Designing a minibinder against a Streptomyces CdiI immunity protein domain-containing protein

Target sequence: MATELTGTTALDQCLNNLRDIYFKMMEPPGLRKYFYDEVPCPEAEIERDRVLLLAETLADVLETGLMTTRRIPDTESVGDWRDYCLFIRRHSPVVRDLLVEHPAWWPELRQLEEDECPALEPSSAPSPDDINA

Starting binder sequence: QSKFFSMLRTFRRKLSALYSSLSKSNRKVLFRARQLFIRFLSDFDDDDDEEDLKEAFDRFLSFLEDIFKEFGLGDLFEKFFKSDQ

Modelled complex:
């Protein structure tokens, strides 16, 4: 039976992709800081292009997950995915700059509203393991 | 060097544009293509020779083409990824 990918299966695939990106961030010399610690994109050409590639790929995964969450019930996993997207937007200057420079590339990620759940407690810095089912 | 990463960024953009244009029934090929691209990114080392990296990417593209053909999307793959005009 050739069917579309189900919403929960599609989100699981996004989580798997996110995990692979996270492991890439951890490889020496370590790129995690550009996404979690508000460190600006490096200026050196090779380092800059590597960080940009990873940032663009991360944004693709986050965007796909946000599109997927619109098609499934509002579960804890959906909320966790949205929280992670907001965390990255808050803590990654390179991702924020990409969203501003290319407003049509990731519309769901750019438009994601923080006030949809007012008075939310700040979460700790999440990892793919924190949102992996 | 920067040309290789720029080429990968261009491929990423094409894949994202394809995602925006595909029907819901074809989304399986996109999830698999993105997974394979992320795996490719995980497998290479920045210190590898640029010629070897380009050969590895060409092998990746050939493998991805076979997957698109499995979904009946070979013409779409040619249009989006093999056209550099």
């Amino acid at each position: 039976m050739a069917t579309e990918l189900t919403g929960t299966t599609a989100l699981d695939q996004c989580l798997n992709n996110l995990r692979d990106i996270y492991f890439k961030m951890m490889e020496p010399p370590g790129l995690r800081k550009y996404f979690y610690d508000e460190v600006p994109c490096p200026e050196a050409e090779i380092e800059r292009d590597r960080v940009l590639l990873l940032a663009e790929t991360l944004a693709d995964v986050l965007e796909t997950g946000l599109m997927t969450t619109r098609r499934i019930p509002d579960t804890e996993s959906v909320g966790d995915w949205r929280d992670y997207c907001l965390f990255i937007r808050r803590h990654s200057p390179v991702v924020r700059d990409l969203l501003v420079e290319h407003p049509a590339w990731w519309p769901e990620l750019r438009q994601l509203e923080e006030d949809e759940c007012p008075a939310l407690e700040p979460s700790s810095a999440p990892s793919p393991d924190d949102i992996n089912a | 060097q920067s040309k290789f990463f720029s080429m990968l960024r261009t491929f990423r953009r094409k894949l994202s544009a394809l995602y925006s244009s595909l029907s819901k029934s074809n989304r399986k090929v996109l999830f698999r293509a993105r997974q394979l691209f992320i795996r490719f990114l995980s497998d290479f080392d920045d210190d590898d020779d640029e010629e070897d990296l380009k050969e590895a990417f060409d092998r990746f593209l050939s493998f991805l083409e076979d997957i698109f053909k499995e979904f009946g999307l070979g013409d779409l793959f040619e249009k989006f990824f093999k056209s550099d005009q």

All structures here are computed, and every outcome comes from comparing predicted interfaces rather than from measurement.

What happens when the binder's Arg9 changes to Phe, Arg12 to Met and Phe31 to Leu?

The variant is a far poorer predicted binder than the starting design, and the model cannot place it reliably. From the binder's first helix, Arg9 forms salt bridges with the target's Asp49 and Glu56, and Arg12 with its Glu56 and Asp60. Uncharged replacements cannot supply these. Leucine also offers less surface than Phe31, which lies against target residues including Leu5, Ala10 and Thr64. Any of these could matter. The start remains the working design.

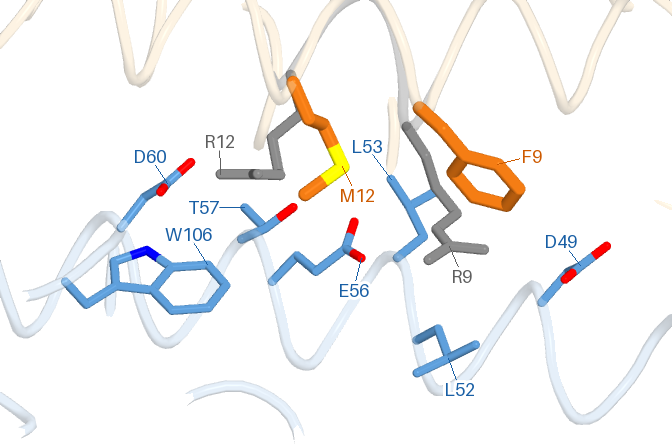
Arg9 to Phe and Arg12 to Met, laid onto the earlier pose near the target's Asp49, Glu56 and Asp60, with old side chains gray, new ones orange and target residues blue. Here and below, any dashes link polar atoms that lie close in one sampled model; only those that persist from model to model count as bonds in the text.

How does the binder fare with Arg12 to Gln, Gln35 to Asp and Lys54 to Tyr?

It scores far below the working design, with no dependable docking. Glutamine can hydrogen bond but lacks the charge that pairs Arg12 with the target's Glu56 and Asp60. Gln35 only grazes the target's Asn17, and Lys54 has no consistent contact, so Arg12 is the likeliest cause, though it is not isolated.

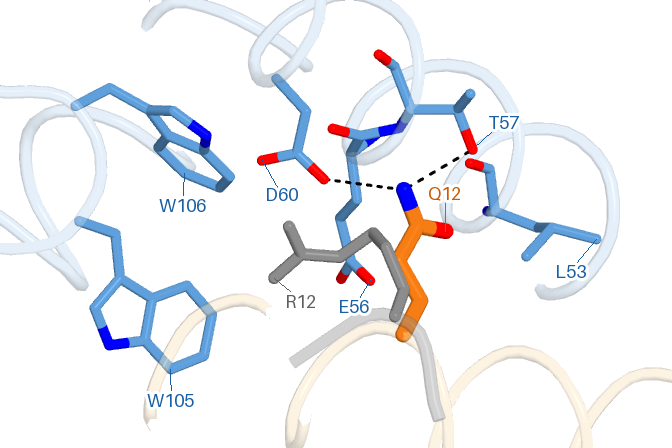
Arg12 to Gln, with the target's Glu56, Asp60 and Trp105.

What about Lys28 to Met, Arg34 to His and Ser42 to Phe, all on the binder's second helix?

These are predicted to weaken binding greatly, leaving the placement uncertain. Arg34 rests on the target's Asp60 and hydrogen bonds to its Thr64, which the shorter histidine may not reach. Lys28 and Ser42 make only glancing contact, but a phenyl ring at 42 could crowd the target's Asp20 and Lys24.

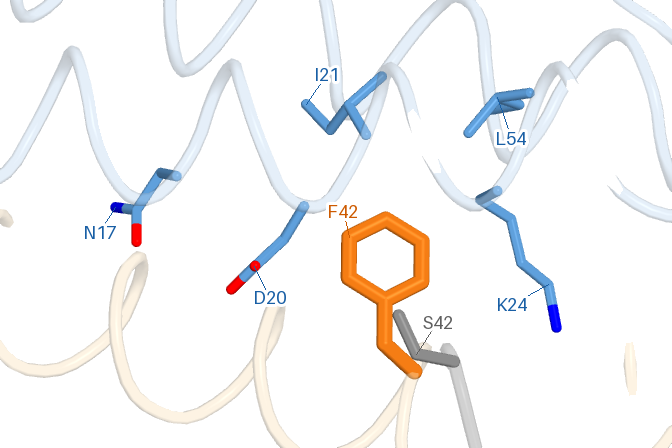
Ser42 to Phe, near the target's Asp20, Ile21 and Lys24.

What does changing only the binder's Leu8 to Glu do?

It gives a much poorer predicted binder that finds no settled position. Leu8, on the first helix, sits against the target's Leu53. Glutamate probably spoils this hydrophobic contact while bringing negative charge toward an already acidic surface.

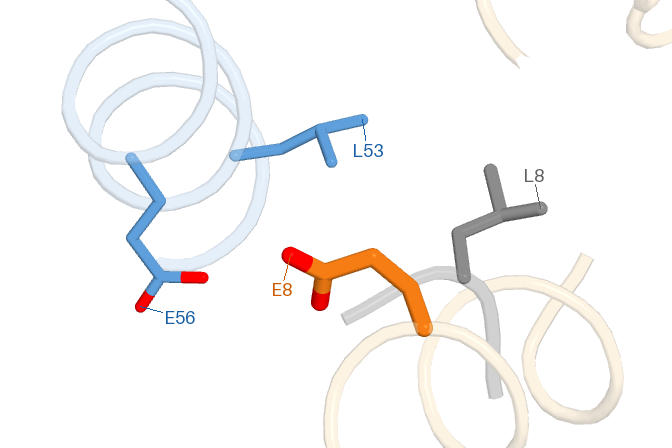
Leu8 to Glu, beside the target's Leu53 and Glu56.

How do the binder changes Ser2 to Asn, Arg27 to Glu and Phe44 to Tyr compare?

The variant falls far below the working design in score, and its docking is unresolved. Ser2 hydrogen bonds to the target's Glu45, a fit that asparagine might disturb. Phe44, in a loop, bonds to the target's Lys24 through its backbone, which tyrosine shares. Glu27 would remove a like-charge pairing with the target's Arg71. These contacts do not readily explain so large a drop.

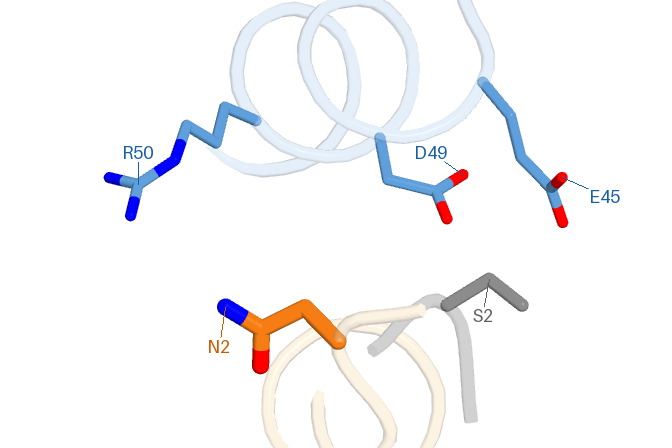
Ser2 to Asn, with the target's Glu45, Asp49 and Arg50.

What follows from Lys28 to Ile, Ile38 to Gln and Arg39 to Glu in the binder?

Predicted binding weakens sharply, and no reliable complex emerges. Ile38 nestles among the target's Asn17, Asp20, Ile21 and Thr57, where glutamine would be a less hydrophobic filler. Arg39 brushes the target's Asp20, so reversing its charge may add repulsion. Lys28 is peripheral, but the effects cannot be separated.

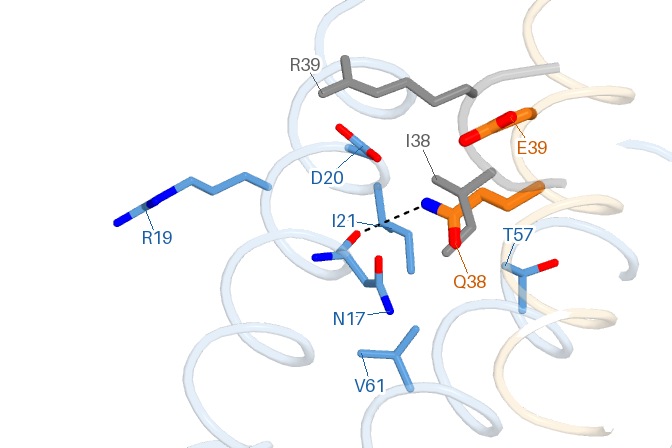
Ile38 to Gln and Arg39 to Glu, near the target's Asn17, Asp20 and Ile21.

And the binder's Arg39 to Pro, by itself?

This scores far below the working design and cannot be docked with confidence. Arg39 makes little contact, but it lies within the second helix. Proline lacks the backbone amide hydrogen a helix needs, so it probably distorts the segment that presents the binder's Ile38 and Leu41.

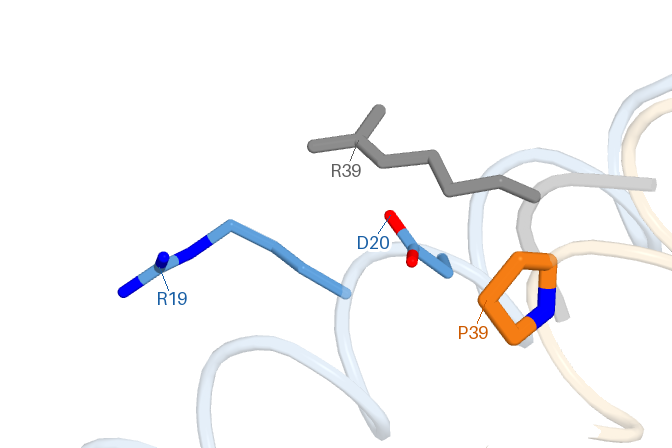
Arg39 to Pro, beside the target's Arg19 and Asp20.

What is the effect of changing the binder's Phe5 to His, Tyr19 to Asp and Phe37 to Tyr?

The result is a far poorer predicted binder with no clear placement. Phe5 covers the target's Asp49, Arg50 and Leu53, and Tyr19 lies on its Thr64 and Met67. Both replacements are smaller and more polar, which may cost hydrophobic packing. Phe37, which only skims the target's Leu53 and Thr57, gains a hydroxyl of unknown effect.

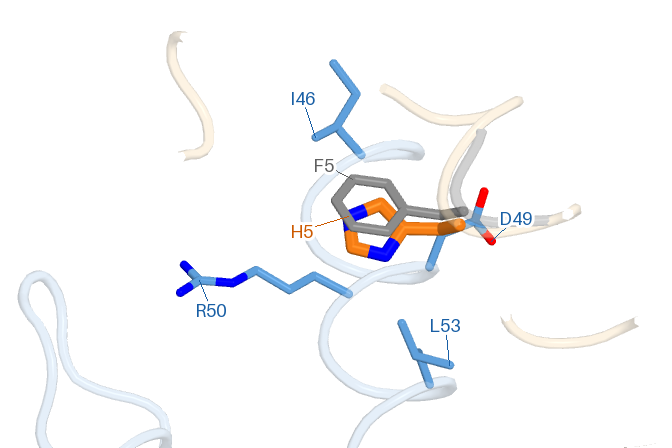
Phe5 to His, laid onto the earlier pose by the target's Asp49, Arg50 and Leu53.

Where do Arg12 to Met, Lys24 to Arg and Phe31 to Val leave the binder?

They leave it scoring far below the working design, without a trustworthy position. Methionine again removes the charge facing the target's Glu56 and Asp60, and valine is much smaller than the Phe31 ring. Arginine at binder position 24 keeps a positive charge near the target's Arg71. Because both Phe31 changes accompany an Arg12 change, the ring's own importance is unresolved.

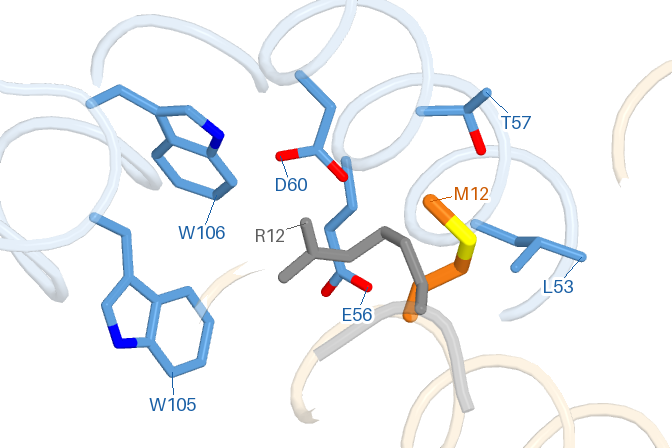
Arg12 to Met, with the target's Leu53, Glu56 and Asp60.

What if the binder's Arg12 changes to Ser and nothing else does?

That is predicted to weaken binding severely, and the model again finds no convincing arrangement. Serine has neither the reach nor the charge to pair with the target's Glu56 and Asp60. This isolates Arg12 and suggests that losing it could suffice to explain the earlier variants that replaced it.

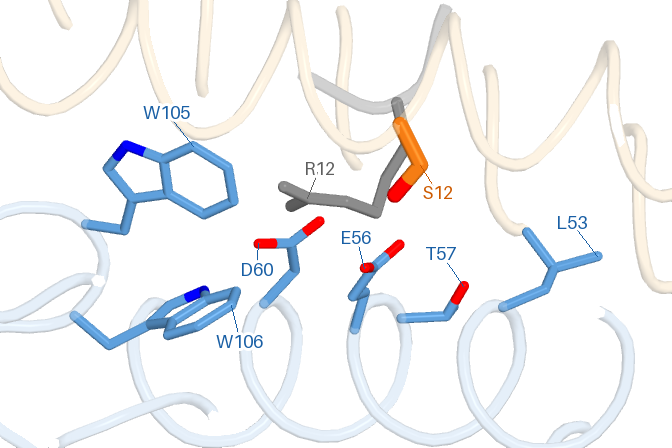
Arg12 to Ser, near the target's Glu56, Thr57 and Asp60.

How does the binder respond to Lys24 to Gln?

It becomes a better predicted binder. Its Lys24, in the loop between the first two helices, sits near the target's positively charged Arg71, whereas the neutral glutamine makes no lasting contact. Relief of repulsion is the likely benefit. The binder's Arg27 also moves clear of that arginine, and its Asp46 gains a salt bridge to the target's own Lys24. This variant becomes the working design.

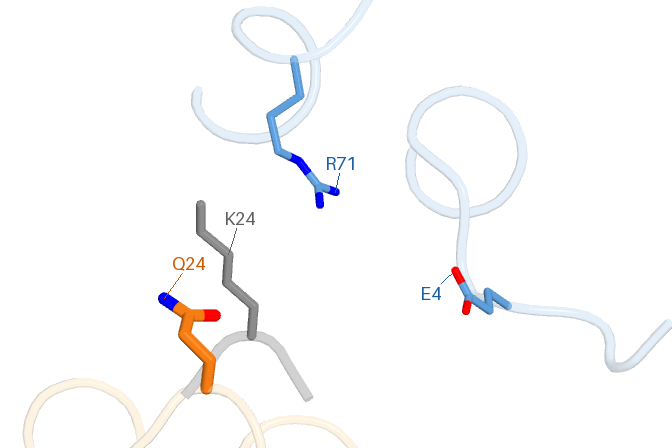
The binder's Lys24 to Gln, with the target's Glu4 and Arg71.

What comes of the binder changes Arg39 to Lys, Ser42 to Ala and Asp46 to Glu?

The variant scores above the working design. In that design Arg39 forms a salt bridge with the target's Asp20, and lysine keeps it. Glu46, in a loop, likewise keeps the aspartate's bridges to the target's Lys24 and Arg50. Ala42 touches the target's Asp20 more lightly than serine does.

Elsewhere, the binder's Phe5 and Phe31 gain packing on the target's Ile46 and Cys14 respectively, although its Arg27 returns to the target's Arg71. Alanine's preference for helices may help, but no single change can be credited. All three are carried forward.

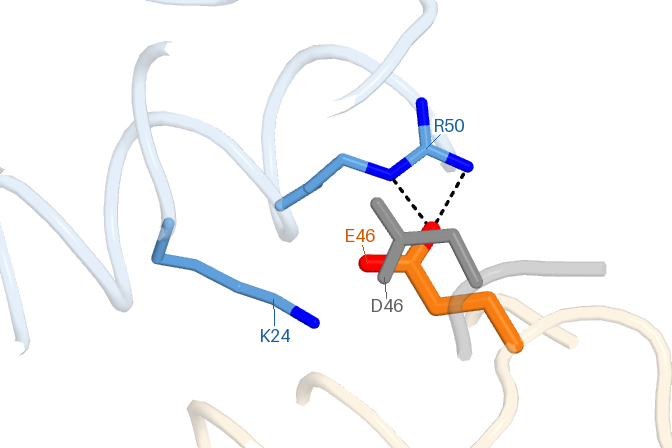
Asp46 to Glu, beside the target's Lys24 and Arg50.

What happens with Ile38 to Trp, Ala42 to Val and Phe44 to Trp in the binder?

Together they make a much poorer predicted binder, although this one still docks. Trp38 keeps contact with the target's Asn17 and Thr57 but trades its Ile21 for Asp60 and Val61. Val42 presses on the target's Asp20, Ile21 and Lys24, and the Trp44 backbone hydrogen bonds to that lysine. Meanwhile the binder's Phe31 loses the target's Gln13, Cys14 and Thr64, suggesting that the added bulk shifts the second helix. The working design stays as it is.

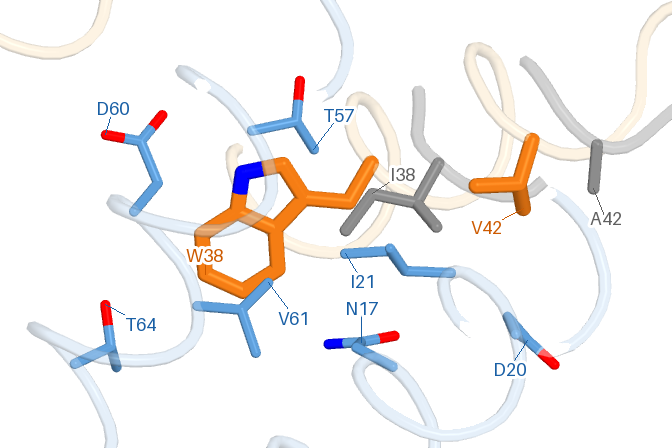
Ile38 to Trp and Ala42 to Val, among the target's Asn17, Asp20, Ile21 and Val61.

How does a binder with Leu8 to Lys, Arg12 to Tyr and Arg34 to Gly perform?

Its predicted binding is far weaker, with no reliable placement. Lysine puts a charge against the target's Leu53, and tyrosine cannot form salt bridges with its Glu56 and Asp60. Glycine removes the side chain that bonds to the target's Thr64 and may loosen the helix. The first two echo the single changes at those positions.

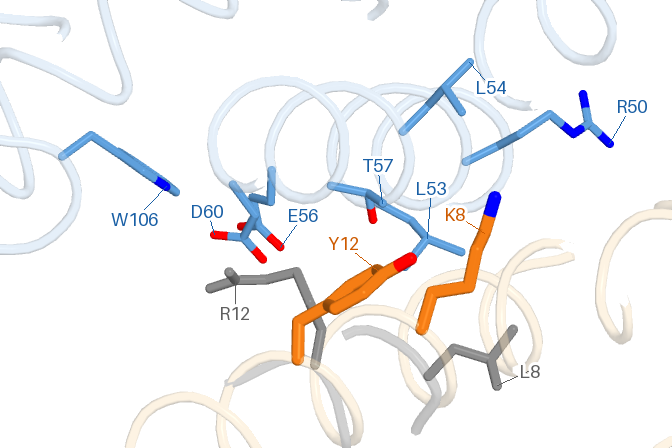
Arg12 to Tyr and Leu8 to Lys, laid onto the earlier pose near the target's Leu53, Glu56 and Asp60.

What if the binder's Arg27, Gln35 and Leu41 each change to Asn?

The variant scores far below the working design, and its position is left in doubt. Leu41 lies on the target's Leu53 and Thr57, a patch poorly suited to a small polar amide. Asparagine also favors helices weakly, and all three sites are in the second helix. Either cost could outweigh removing Arg27's charge from beside the target's Arg71.

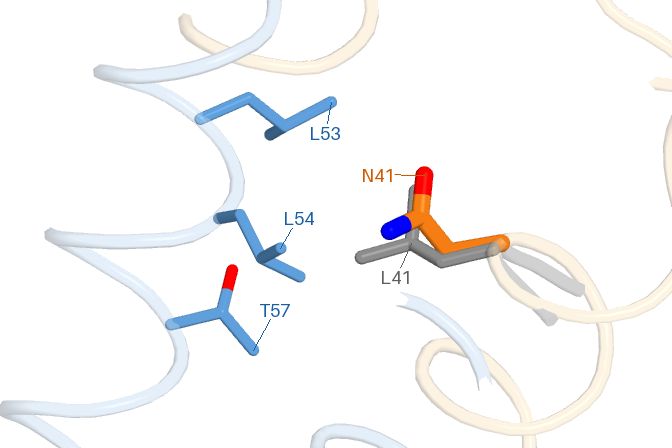
Leu41 to Asn, laid onto the earlier pose by the target's Leu53, Leu54 and Thr57.

What does the binder's Arg9 to Phe do alone?

It is predicted to weaken binding drastically, and the model cannot settle on a complex. Phenylalanine might pack on the target's Leu52 and Leu53 as arginine does, but it cannot pair with the target's Asp49 and Glu56. Those salt bridges appear to matter more than Arg9's unfavorable closeness to the target's Arg48.

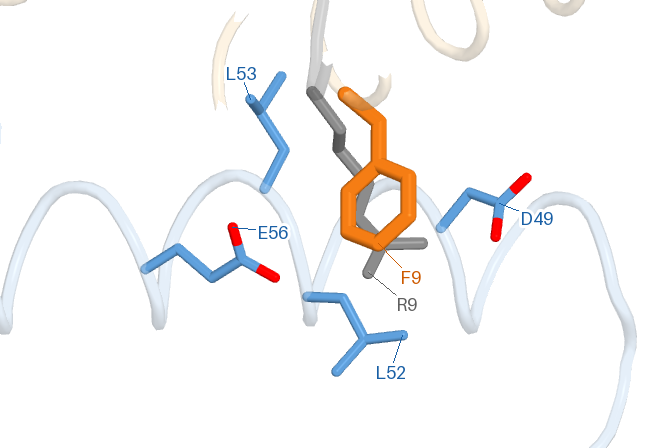
Arg9 to Phe, with the target's Asp49, Leu52, Leu53 and Glu56.

How do Phe5 to Leu, Arg34 to Gln and Ile38 to Val affect the binder?

They are predicted to strengthen binding. Leu5 keeps contact with the target's Asp49 and Arg50 but gives up its Ile46. Gln34 preserves the hydrogen bond to the target's Thr64 and packs on its Val61 instead of Asp60, which the binder's Arg12 now lies against. Val38 keeps the target's Asn17 and exchanges its Ile21 and Thr57 for Asp20.

The binder's Phe31 shifts from the target's Gln13 and Cys14 to Ala10, and the binder's Glu46 loses its bridge to the target's Lys24. Smaller side chains may let the helices seat more comfortably, though none is tested alone. All three are kept.

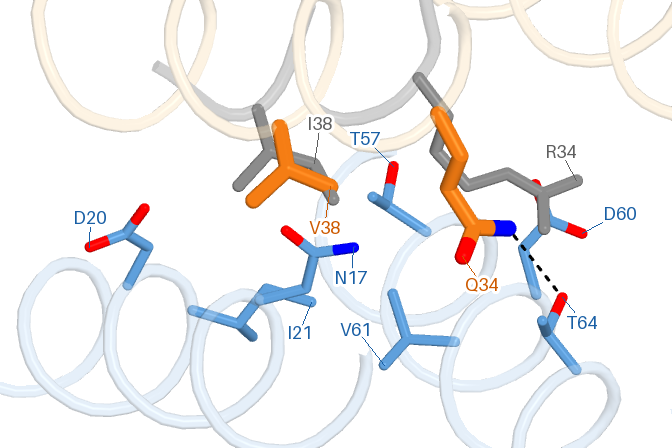
Ile38 to Val and Arg34 to Gln, with the target's Asn17, Asp20, Val61 and Thr64.

Which design is best overall?

It is this last variant, a far better predicted binder than the start, with a confidently modelled interface. It carries Leu5, Gln24, Gln34, Val38, Lys39, Ala42 and Glu46.

Final sequence: QSKFLSMLRTFRRKLSALYSSLSQSNRKVLFRAQQLFVKFLADFDEDDDEEDLKEAFDRFLSFLEDIFKEFGLGDLFEKFFKSDQ

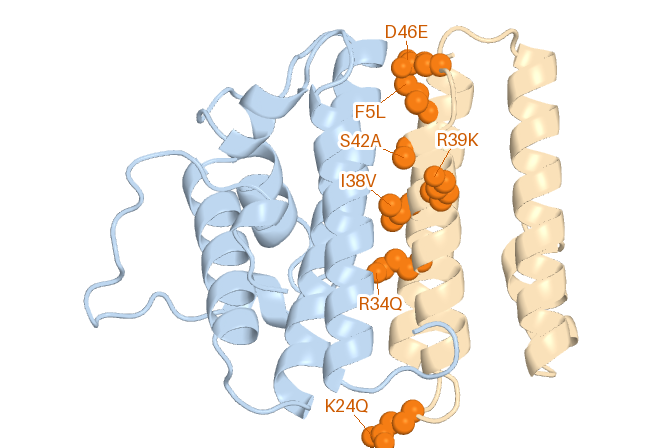
The whole final complex, with the target pale blue, the binder pale orange and side chains that differ from the start as orange spheres.

What does this target want from a binder?

The predictions most clearly favor arginines at binder positions 9 and 12, facing the target's Asp49, Glu56 and Asp60, and hydrophobic Leu8 on the target's Leu53. They also prefer neutral glutamine to lysine at binder position 24, near the target's Arg71.

Less certainly, since the evidence comes from combined changes, they favor binder residues that are hydrophobic at 5, 31 and 41, able to hydrogen bond to the target's Thr64 at 34, compact and nonpolar at 38 and 42, positive at 39, and acidic at 46 opposite the target's Arg50. They disfavor removing either key arginine, placing charge at 8, putting proline in the second helix, and crowding positions 38 and 42 with bulky side chains.